# Point mutations in a minibinder against FliS

The target is the flagellar protein FliS from Paenibacillus: MDKFTIKFTLIYWLDITRLEGIYMSIQDYQLNYLKVRVETASPGELTLILYEEFCKKLMISKNLLSKGLVDEMRIQVFKAKDILNELIITLNMDYDISKNLYELYWYYNNRLANFLISKDVAILDEVLEFGQSMVDTWKLAIQSLKPGDSL

The starting design is a 93-residue minibinder: MRRRGEEGLSAFELLAARRRREKGGGEEIFRRAFEQVERRRRRLEADPDSPEARELYERDAAIAERLLRFPEGAEAFRADPDAPEERREILRR

Computed backbone of the complex, before any changes:
Amino acid sequence: MDKFTIKFTLIYWLDITRLEGIYMSIQDYQLNYLKVRVETASPGELTLILYEEFCKKLMISKNLLSKGLVDEMRIQVFKAKDILNELIITLNMDYDISKNLYELYWYYNNRLANFLISKDVAILDEVLEFGQSMVDTWKLAIQSLKPGDSL
Amino acid sequence: MRRRGEEGLSAFELLAARRRREKGGGEEIFRRAFEQVERRRRRLEADPDSPEARELYERDAAIAERLLRFPEGAEAFRADPDAPEERREILRR
């Protein structure tokens, strides 16, 4: 390998290494930002983050299923079911609304079990629609309840 | 700020730990939303010609209505867990 070929190869290798370092730094920043958000969130914001993570797991699972990656898809659905279980076990059952939320979370947990058996994307889309509607509504509610939004 | 006992936890593990310490956050947003609608109603009653008071009342009343749509839809689950169209109809209201 002559001097010119060696120099070109080293420059190309250094560029790839620099790009990979930038990618890893961006991922580390995003993970650290999520941890800080969780550490500083109000109780209502924690619930919003749970709904956002729920939708994220299901969107990833839908994409994995479309690629035929069934085992990876199942892992994401189980993570989404774990989020529903967390919502259930943290309900304060002294509120009447909590009984209805309990039934709602159990219903969609069962819908995801049915999806894992059938692989019917229509079921996954139904559960995603539920999760996205909760995210959107919760965002509006939290923003409207901030003291700085009162005029 | 990071807490010492939570170092090395994933973002989800931190979320679950925080959520369990602060149980009831979801129900509290319903209570706060309804209390705010009542505050907006009183402000509008005190100044009925205020466009700002009316806009805030209408915004917050619409948010509270959206929040209630989900628990009200849950009653359909009791009839037939395998018949989701009835539940989807109620949720669409």
């Amino acid at each position: 390998m002559d001097k010119f070929t060696i120099k070109f190869t080293l420059i190309y290798w250094l560029d790839i290494t620099r790009l990979e370092g930038i990618y890893m730094s961006i991922q580390d920043y995003q993970l650290n930002y999520l941890k800080v958000r969780v550490e500083t969130a109000s109780p209502g914001e924690l619930t919003l983050i749970l709904y956002e993570e729920f939708c994220k797991k299901l969107m990833i699972s839908k994409n994995l299923l479309s690629k035929g990656l069934v085992d990876e898809m199942r892992i994401q659905v189980f993570k989404a079911k774990d989020i529903l279980n967390e919502l259930i076990i943290t309900l304060n059952m002294d509120y009447d609304i909590s009984k209805n939320l309990y039934e709602l979370y159990w219903y969609y947990n069962n819908r995801l079990a049915n999806f894992l058996i059938s692989k019917d994307v229509a079921i996954l889309d139904e559960v995603l629609e539920f999760g996205q509607s909760m995210v959107d509504t919760w965002k509006l509610a939290i923003q409207s309840l901030k003291p700085g939004d009162s005029l | 700020m990071r807490r010492r006992g939570e170092e090395g936890l994933s973002a989800f593990e931190l979320l679950a730990a925080r959520r369990r310490r602060e149980k009831g956050g979801g129900e509290e947003i319903f209570r706060r939303a309804f209390e705010q609608v009542e505050r907006r109603r009183r402000r509008l009653e005190a100044d009925p010609d205020s466009p700002e008071a009316r806009e805030l009342y209408e915004r917050d009343a619409a948010i509270a209505e959206r929040l209630l749509r989900f628990p009200e839809g849950a009653e359909a689950f009791r009839a037939d867990p395998d018949a989701p169209e009835e539940r989807r109809e109620i949720l669409r209201r």

The site is mostly helical. Binder helix 1 lies against target L34, K35, V38, L46 and L50, with polar links to T47, E86 and T90. Helix 2 meets target Y95, I97, W138 and L145, while helix 3 covers target L104, Y107 and T137. All structures and binding effects here are computational predictions, with no experimental measurements behind them.

## Candidate 1: R87F

Binder R87, in helix 4, has no stable contact with FliS. When R87F is introduced into the starting design, predicted binding weakens. The phenylalanine reaches target Y102, but binder R32 loses its hydrogen bond to the backbone of target L145. Losses elsewhere may outweigh the new packing.

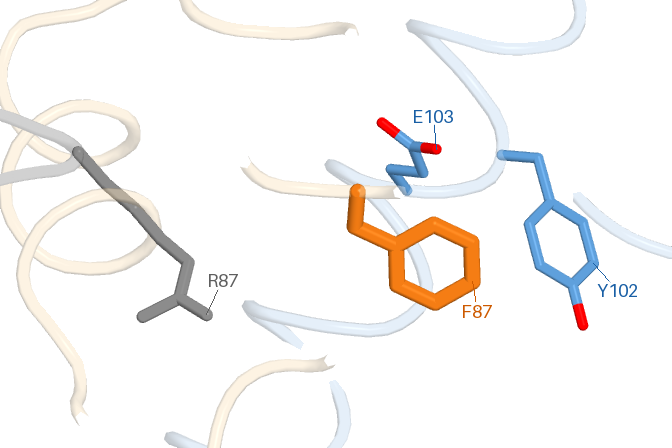
R87F near target Y102 and E103, with the old binder overlaid on the new pose; the old side chain is gray, the new one orange and target residues blue. Here and below, any dashes link polar atoms that lie close in one sampled model; the description keeps to bonds found in a majority of the models.

## Candidate 2: E52I

Binder E52, in helix 3, rests against target L151. If E52I goes ahead, the starting design is expected to be roughly matched as a binder. Isoleucine touches the same leucine, suggesting that this contact does not depend on charge. The mutation is not kept.

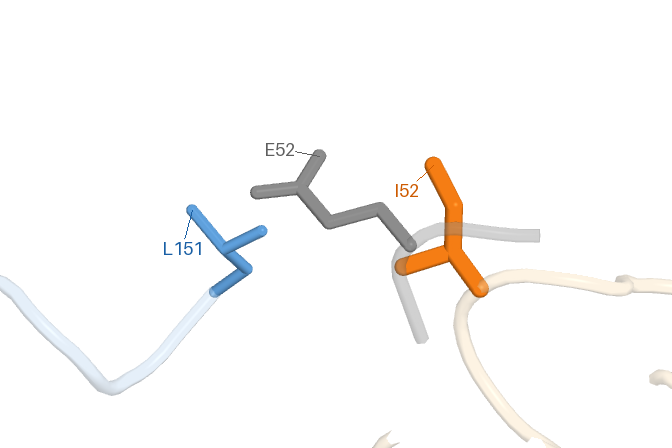
E52I beside target L151.

## Candidate 3: D60V

Binder D60, in helix 3, only grazes target S144. Should the binder carry D60V, its predicted affinity will probably fall. Valine finds no lasting partner, and hydrogen bonds to target K35 and Y95 disappear elsewhere. A β-branched residue may sit less comfortably in this helix.

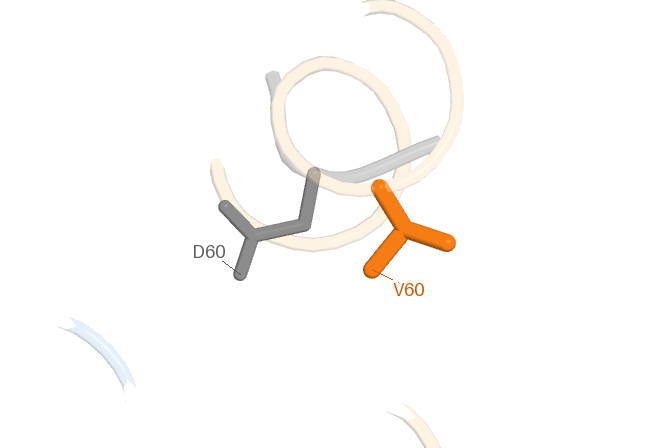
D60V, with the old binder overlaid on the new pose.

## Candidate 4: R40N

Binder R40, in helix 2, makes marginal contact with target D149. Carrying R40N, the binder is predicted to bind far worse than the starting design. No reliable pose emerges, so contacts cannot explain the result, though asparagine gives up both arginine's charge and its tendency to form helices.

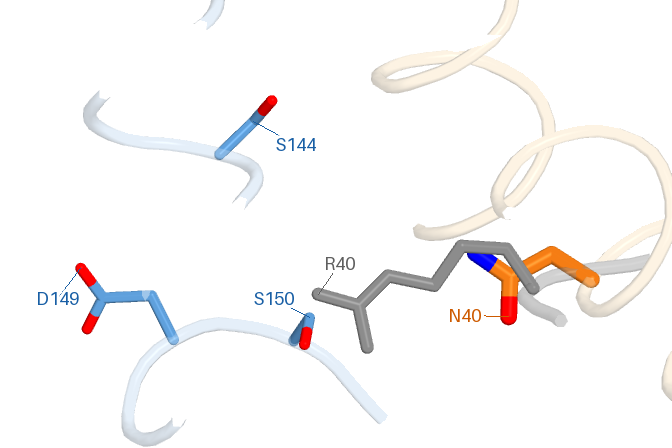
R40N with target S144, D149 and S150.

## Candidate 5: G73L

Binder G73, in helix 3, has no consistent target partner. If we introduce G73L, the model shows much tighter binding. Leucine settles against target I97, N100, L101 and L104. It probably covers a largely hydrophobic patch that glycine leaves open, and may also steady the helix. This becomes the best design so far.

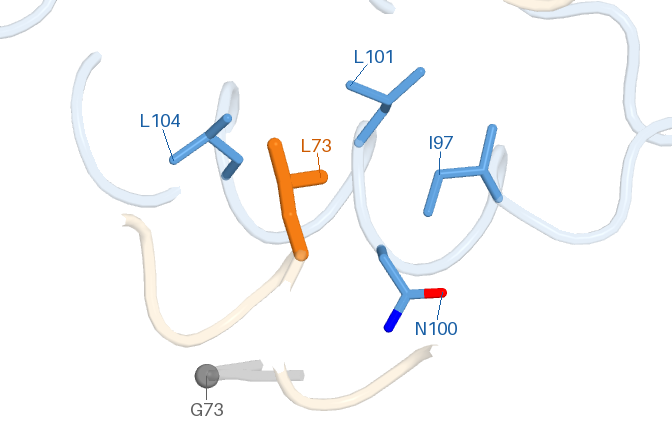
G73L among target I97, N100, L101 and L104, with the old binder overlaid on the new pose.

## Candidate 6: E27T

In the G73L design, E27 of helix 2 lies against target L91, Y95 and I97 and hydrogen-bonds to the N92 backbone. Incorporating E27T is predicted to reduce affinity sharply. Threonine keeps target Y95 and bonds to S98, but appears too short to maintain the other contacts.

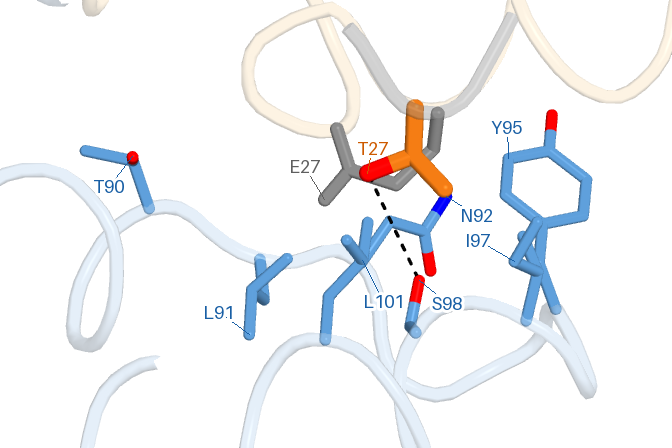
E27T with target T90, L91, N92, Y95, I97, S98 and L101.

## Candidate 7: L14F

Binder L14, in helix 1, leans on target K35. When L14F enters the best design so far, computed binding is greatly weakened. The ring touches target K35, V38 and E39, yet binder L9 loses its backbone hydrogen bond to K35 and binder A11 leaves target L34. The added bulk may displace these neighbors.

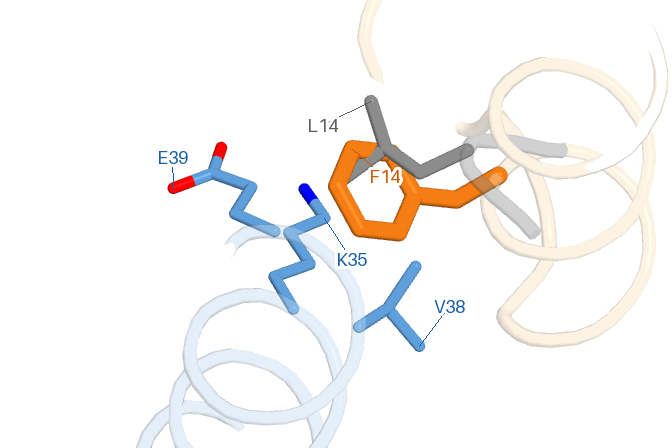
L14F against target K35, V38 and E39.

## Candidate 8: E27L

E27L replaces the binder glutamate that spans target L91, N92, Y95 and I97. If it goes ahead, the best design so far is predicted to remain much the better binder. Leucine contacts target Y95 and L101 in a shifted pose. Like threonine, it loses the bond to the target N92 backbone, which may be an important anchor.

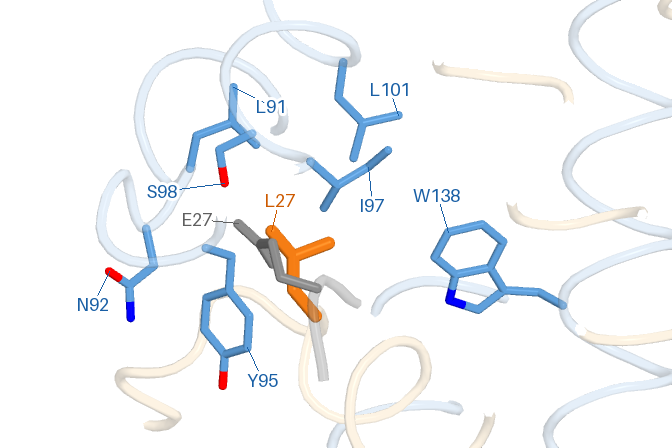
E27L with nearby target residues, including N92, Y95 and L101.

## Candidate 9: D60E

D60E lengthens the binder aspartate that brushes target S144. Should the binder carry it, modelled affinity will fall steeply. Glutamate holds no stable contact and the pose moves, so keeping the negative charge is apparently not enough.

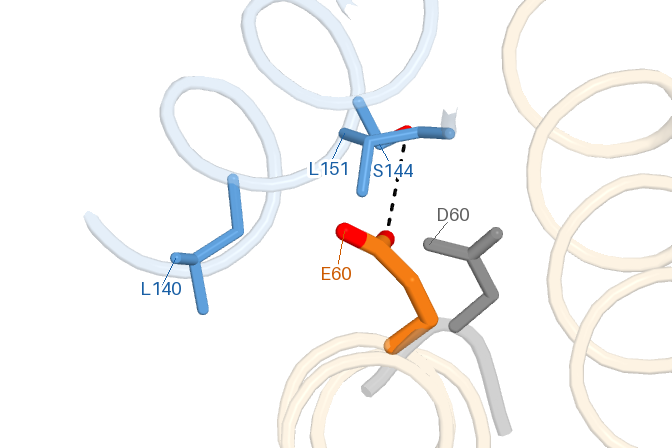
D60E near target L140, S144 and L151.

## Candidate 10: A16P

Binder A16, in helix 1, sits against target E86. Carrying A16P, the binder is expected to bind far worse than the best design so far. That contact disappears and the pose changes. Proline lacks the amide hydrogen needed for helical hydrogen bonding, so it probably distorts helix 1.

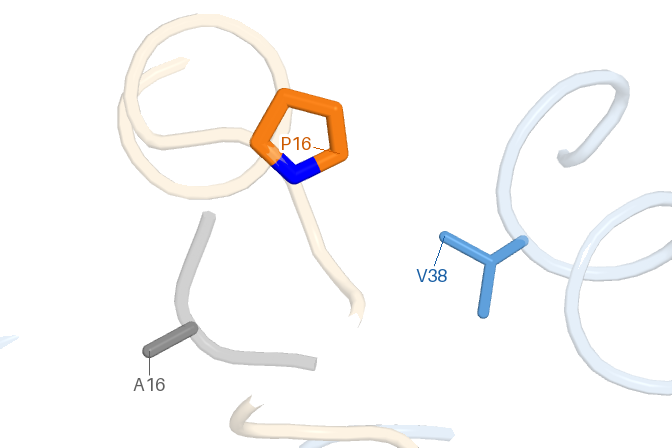
A16P with target V38, the old binder overlaid on the new pose.

## Candidate 11: R31L

Binder R31, in helix 2, just reaches target Y95. If we introduce R31L, the prediction is looser binding. Leucine finds no regular partner, and binder G26 loses its backbone hydrogen bond to target T47. A long polar side chain may suit this peripheral position better.

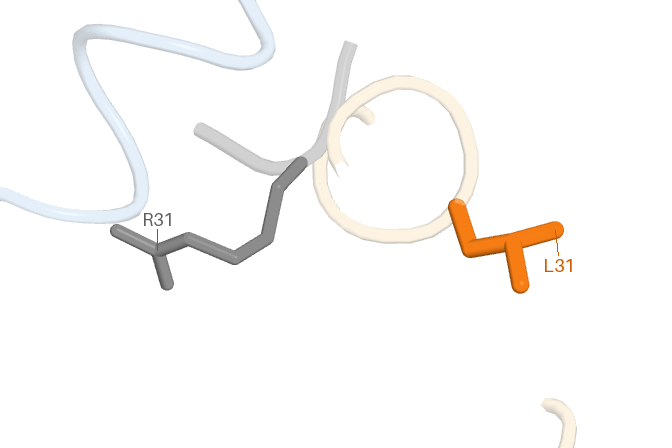
R31L, with the old binder overlaid on the new pose.

## Candidate 12: S10D

Binder S10 lies in a loop, without persistent target contact. Incorporating S10D leaves predicted affinity essentially unaltered. Aspartate does not engage FliS either, which likely explains the tolerance. The design keeps serine.

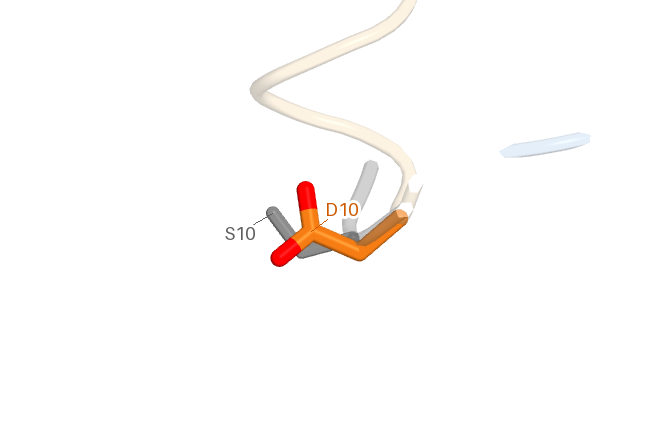
Close-up of S10D.

## Candidate 13: E22Y

Binder loop residue E22 skims target P43. When E22Y is introduced, modelled binding is weakened. Tyrosine packs against the proline, but the bond from binder G26 to target T47 is lost, as is binder R66's contact with target L140. Fitting the ring may cost more than it returns.

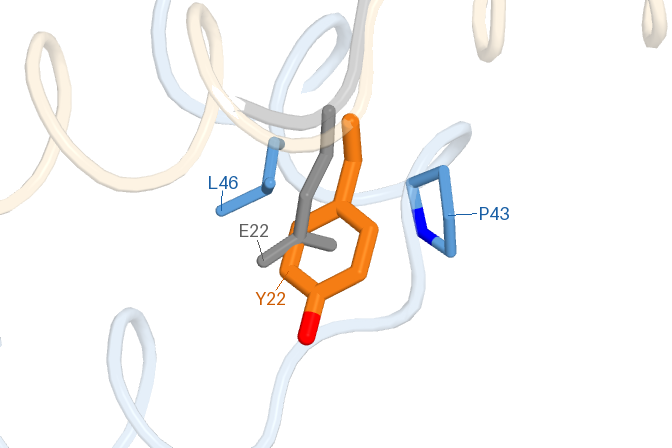
E22Y beside target P43 and L46.

## Candidate 14: R32I

Binder R32, in helix 2, lies along target L145 and hydrogen-bonds to its backbone. If R32I goes ahead, the best design so far is expected to stay ahead by a wide margin. Isoleucine preserves the packing, but its side chain cannot donate a hydrogen bond, a plausible part of the cost.

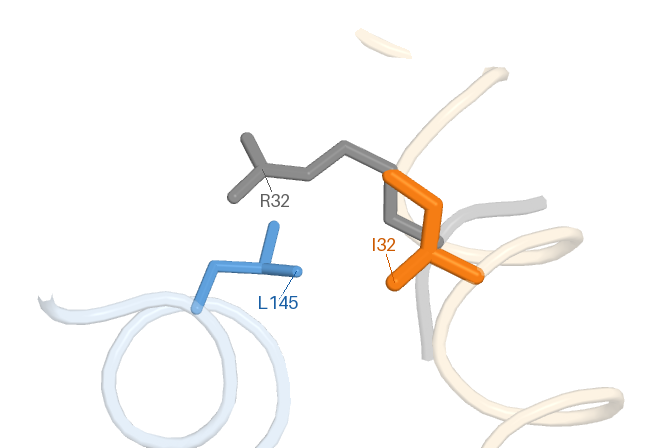
R32I against target L145.

## Candidate 15: D60H

D60H puts a ring where the binder's aspartate lightly touches target S144. With this mutation, predicted affinity falls a long way. The complex cannot be placed with confidence. All three replacements tend the same way, hinting at a structural role for aspartate that its target contacts do not reveal.

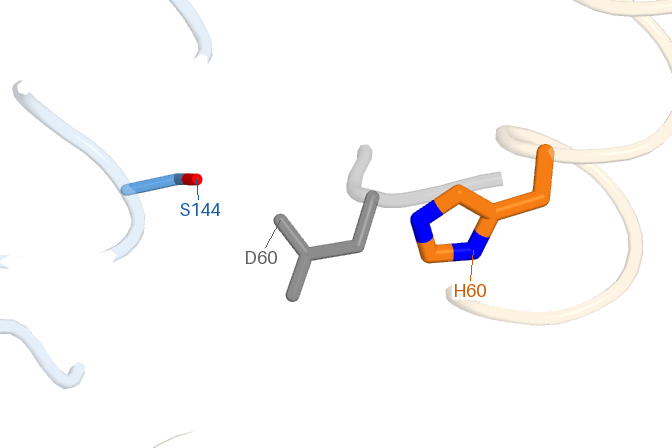
D60H near target S144, with the variant overlaid on the earlier design's pose.

## Candidate 16: G25L

Binder G25, at the start of helix 2, makes glancing contact with target P43, G44 and T47. Carrying G25L, the binder is computed to bind far worse than the best design so far. Leucine meets target P43, while binder G26 and R32 lose hydrogen bonds to target T47 and L145, respectively. There is probably too little room for a large side chain.

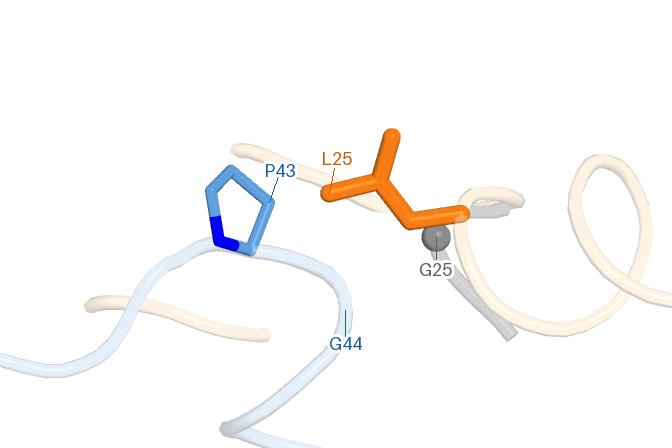
G25L beside target P43 and G44.

## Candidate 17: L14M

L14M changes the binder leucine resting on target K35. If we introduce it, we see looser binding in the model. Methionine touches target L34 and K35, but the pose shifts. As with phenylalanine, binder L9 loses its bond to K35, suggesting that leucine's shape helps keep this segment seated.

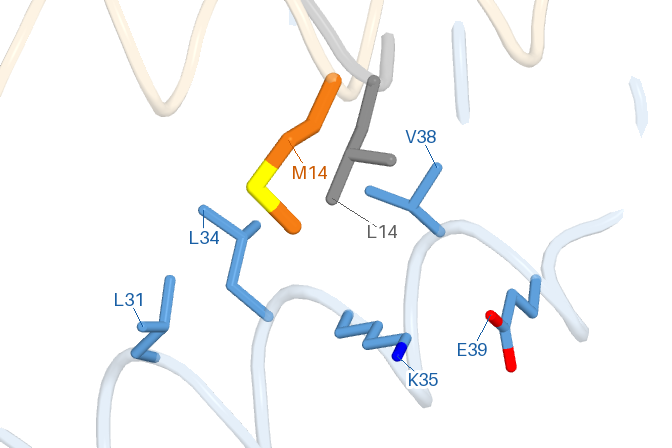
L14M with target L31, L34, K35, V38 and E39.

## Candidate 18: F77I

Binder F77, in helix 3, touches target E103 and Y107 in the starting design but has no stable contact once G73L is present. Incorporating F77I is predicted to boost affinity greatly. Isoleucine packs against target Y107, while binder G26 gains a backbone hydrogen bond to target W138 and binder I29 gains contacts with target A141 and I142. The smaller side chain may let helices 2 and 3 seat more closely. The mutation is kept.

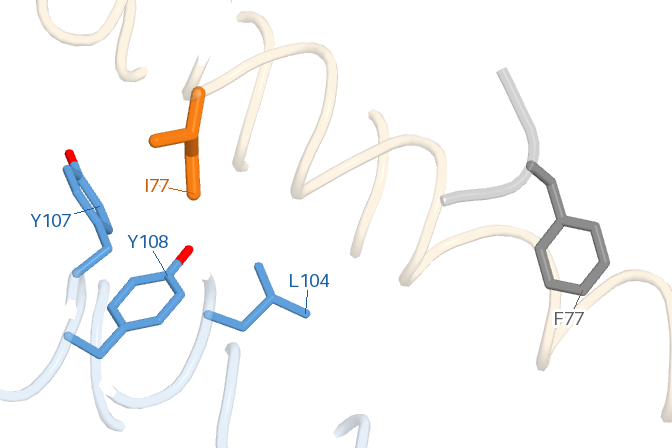
F77I with target L104, Y107 and Y108, the old binder overlaid on the new pose.

## The design with G73L and F77I

The best design overall carries G73L and F77I, and is predicted to bind far better than the starting design, with a confidently modelled interface.

Its sequence is: MRRRGEEGLSAFELLAARRRREKGGGEEIFRRAFEQVERRRRRLEADPDSPEARELYERDAAIAERLLRFPELAEAIRADPDAPEERREILRR

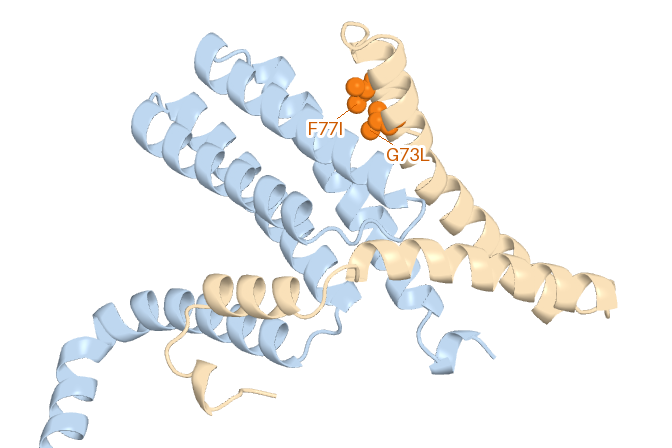
The whole final complex, with the target pale blue, the binder pale orange and the side chains changed by G73L and F77I as orange spheres.

## What FliS wants from a binder

The predictions favor aliphatic side chains at binder positions 73 and 77. In the final model, L73 meets target L104, Y108 and F130, and I77 meets target Y107. They extend a hydrophobic face on which binder I29, F30, L67 and F70 surround target W138. On helix 1, L15 covers target V38, I49 and L50, and leucine fares best of the residues tried at position 14.

Around this core, the models favor long polar side chains. Binder E27 combines packing with a hydrogen bond to the target N92 backbone. Arginine is preferred to isoleucine at binder position 32, although the final model retains only its packing. Binder R18 and R19 supply hydrogen bonds, R20 pairs with target E86, and helix 4 arginines pair with target E126 and E129.

The predictions argue against proline within helix 1, bulk at binder G25, and the replacements tried at binder E22, R31, R40, D60 and R87, even where the original residue hardly touches FliS. Added packing alone is no guarantee, since it can come at the expense of hydrogen bonds elsewhere in the interface.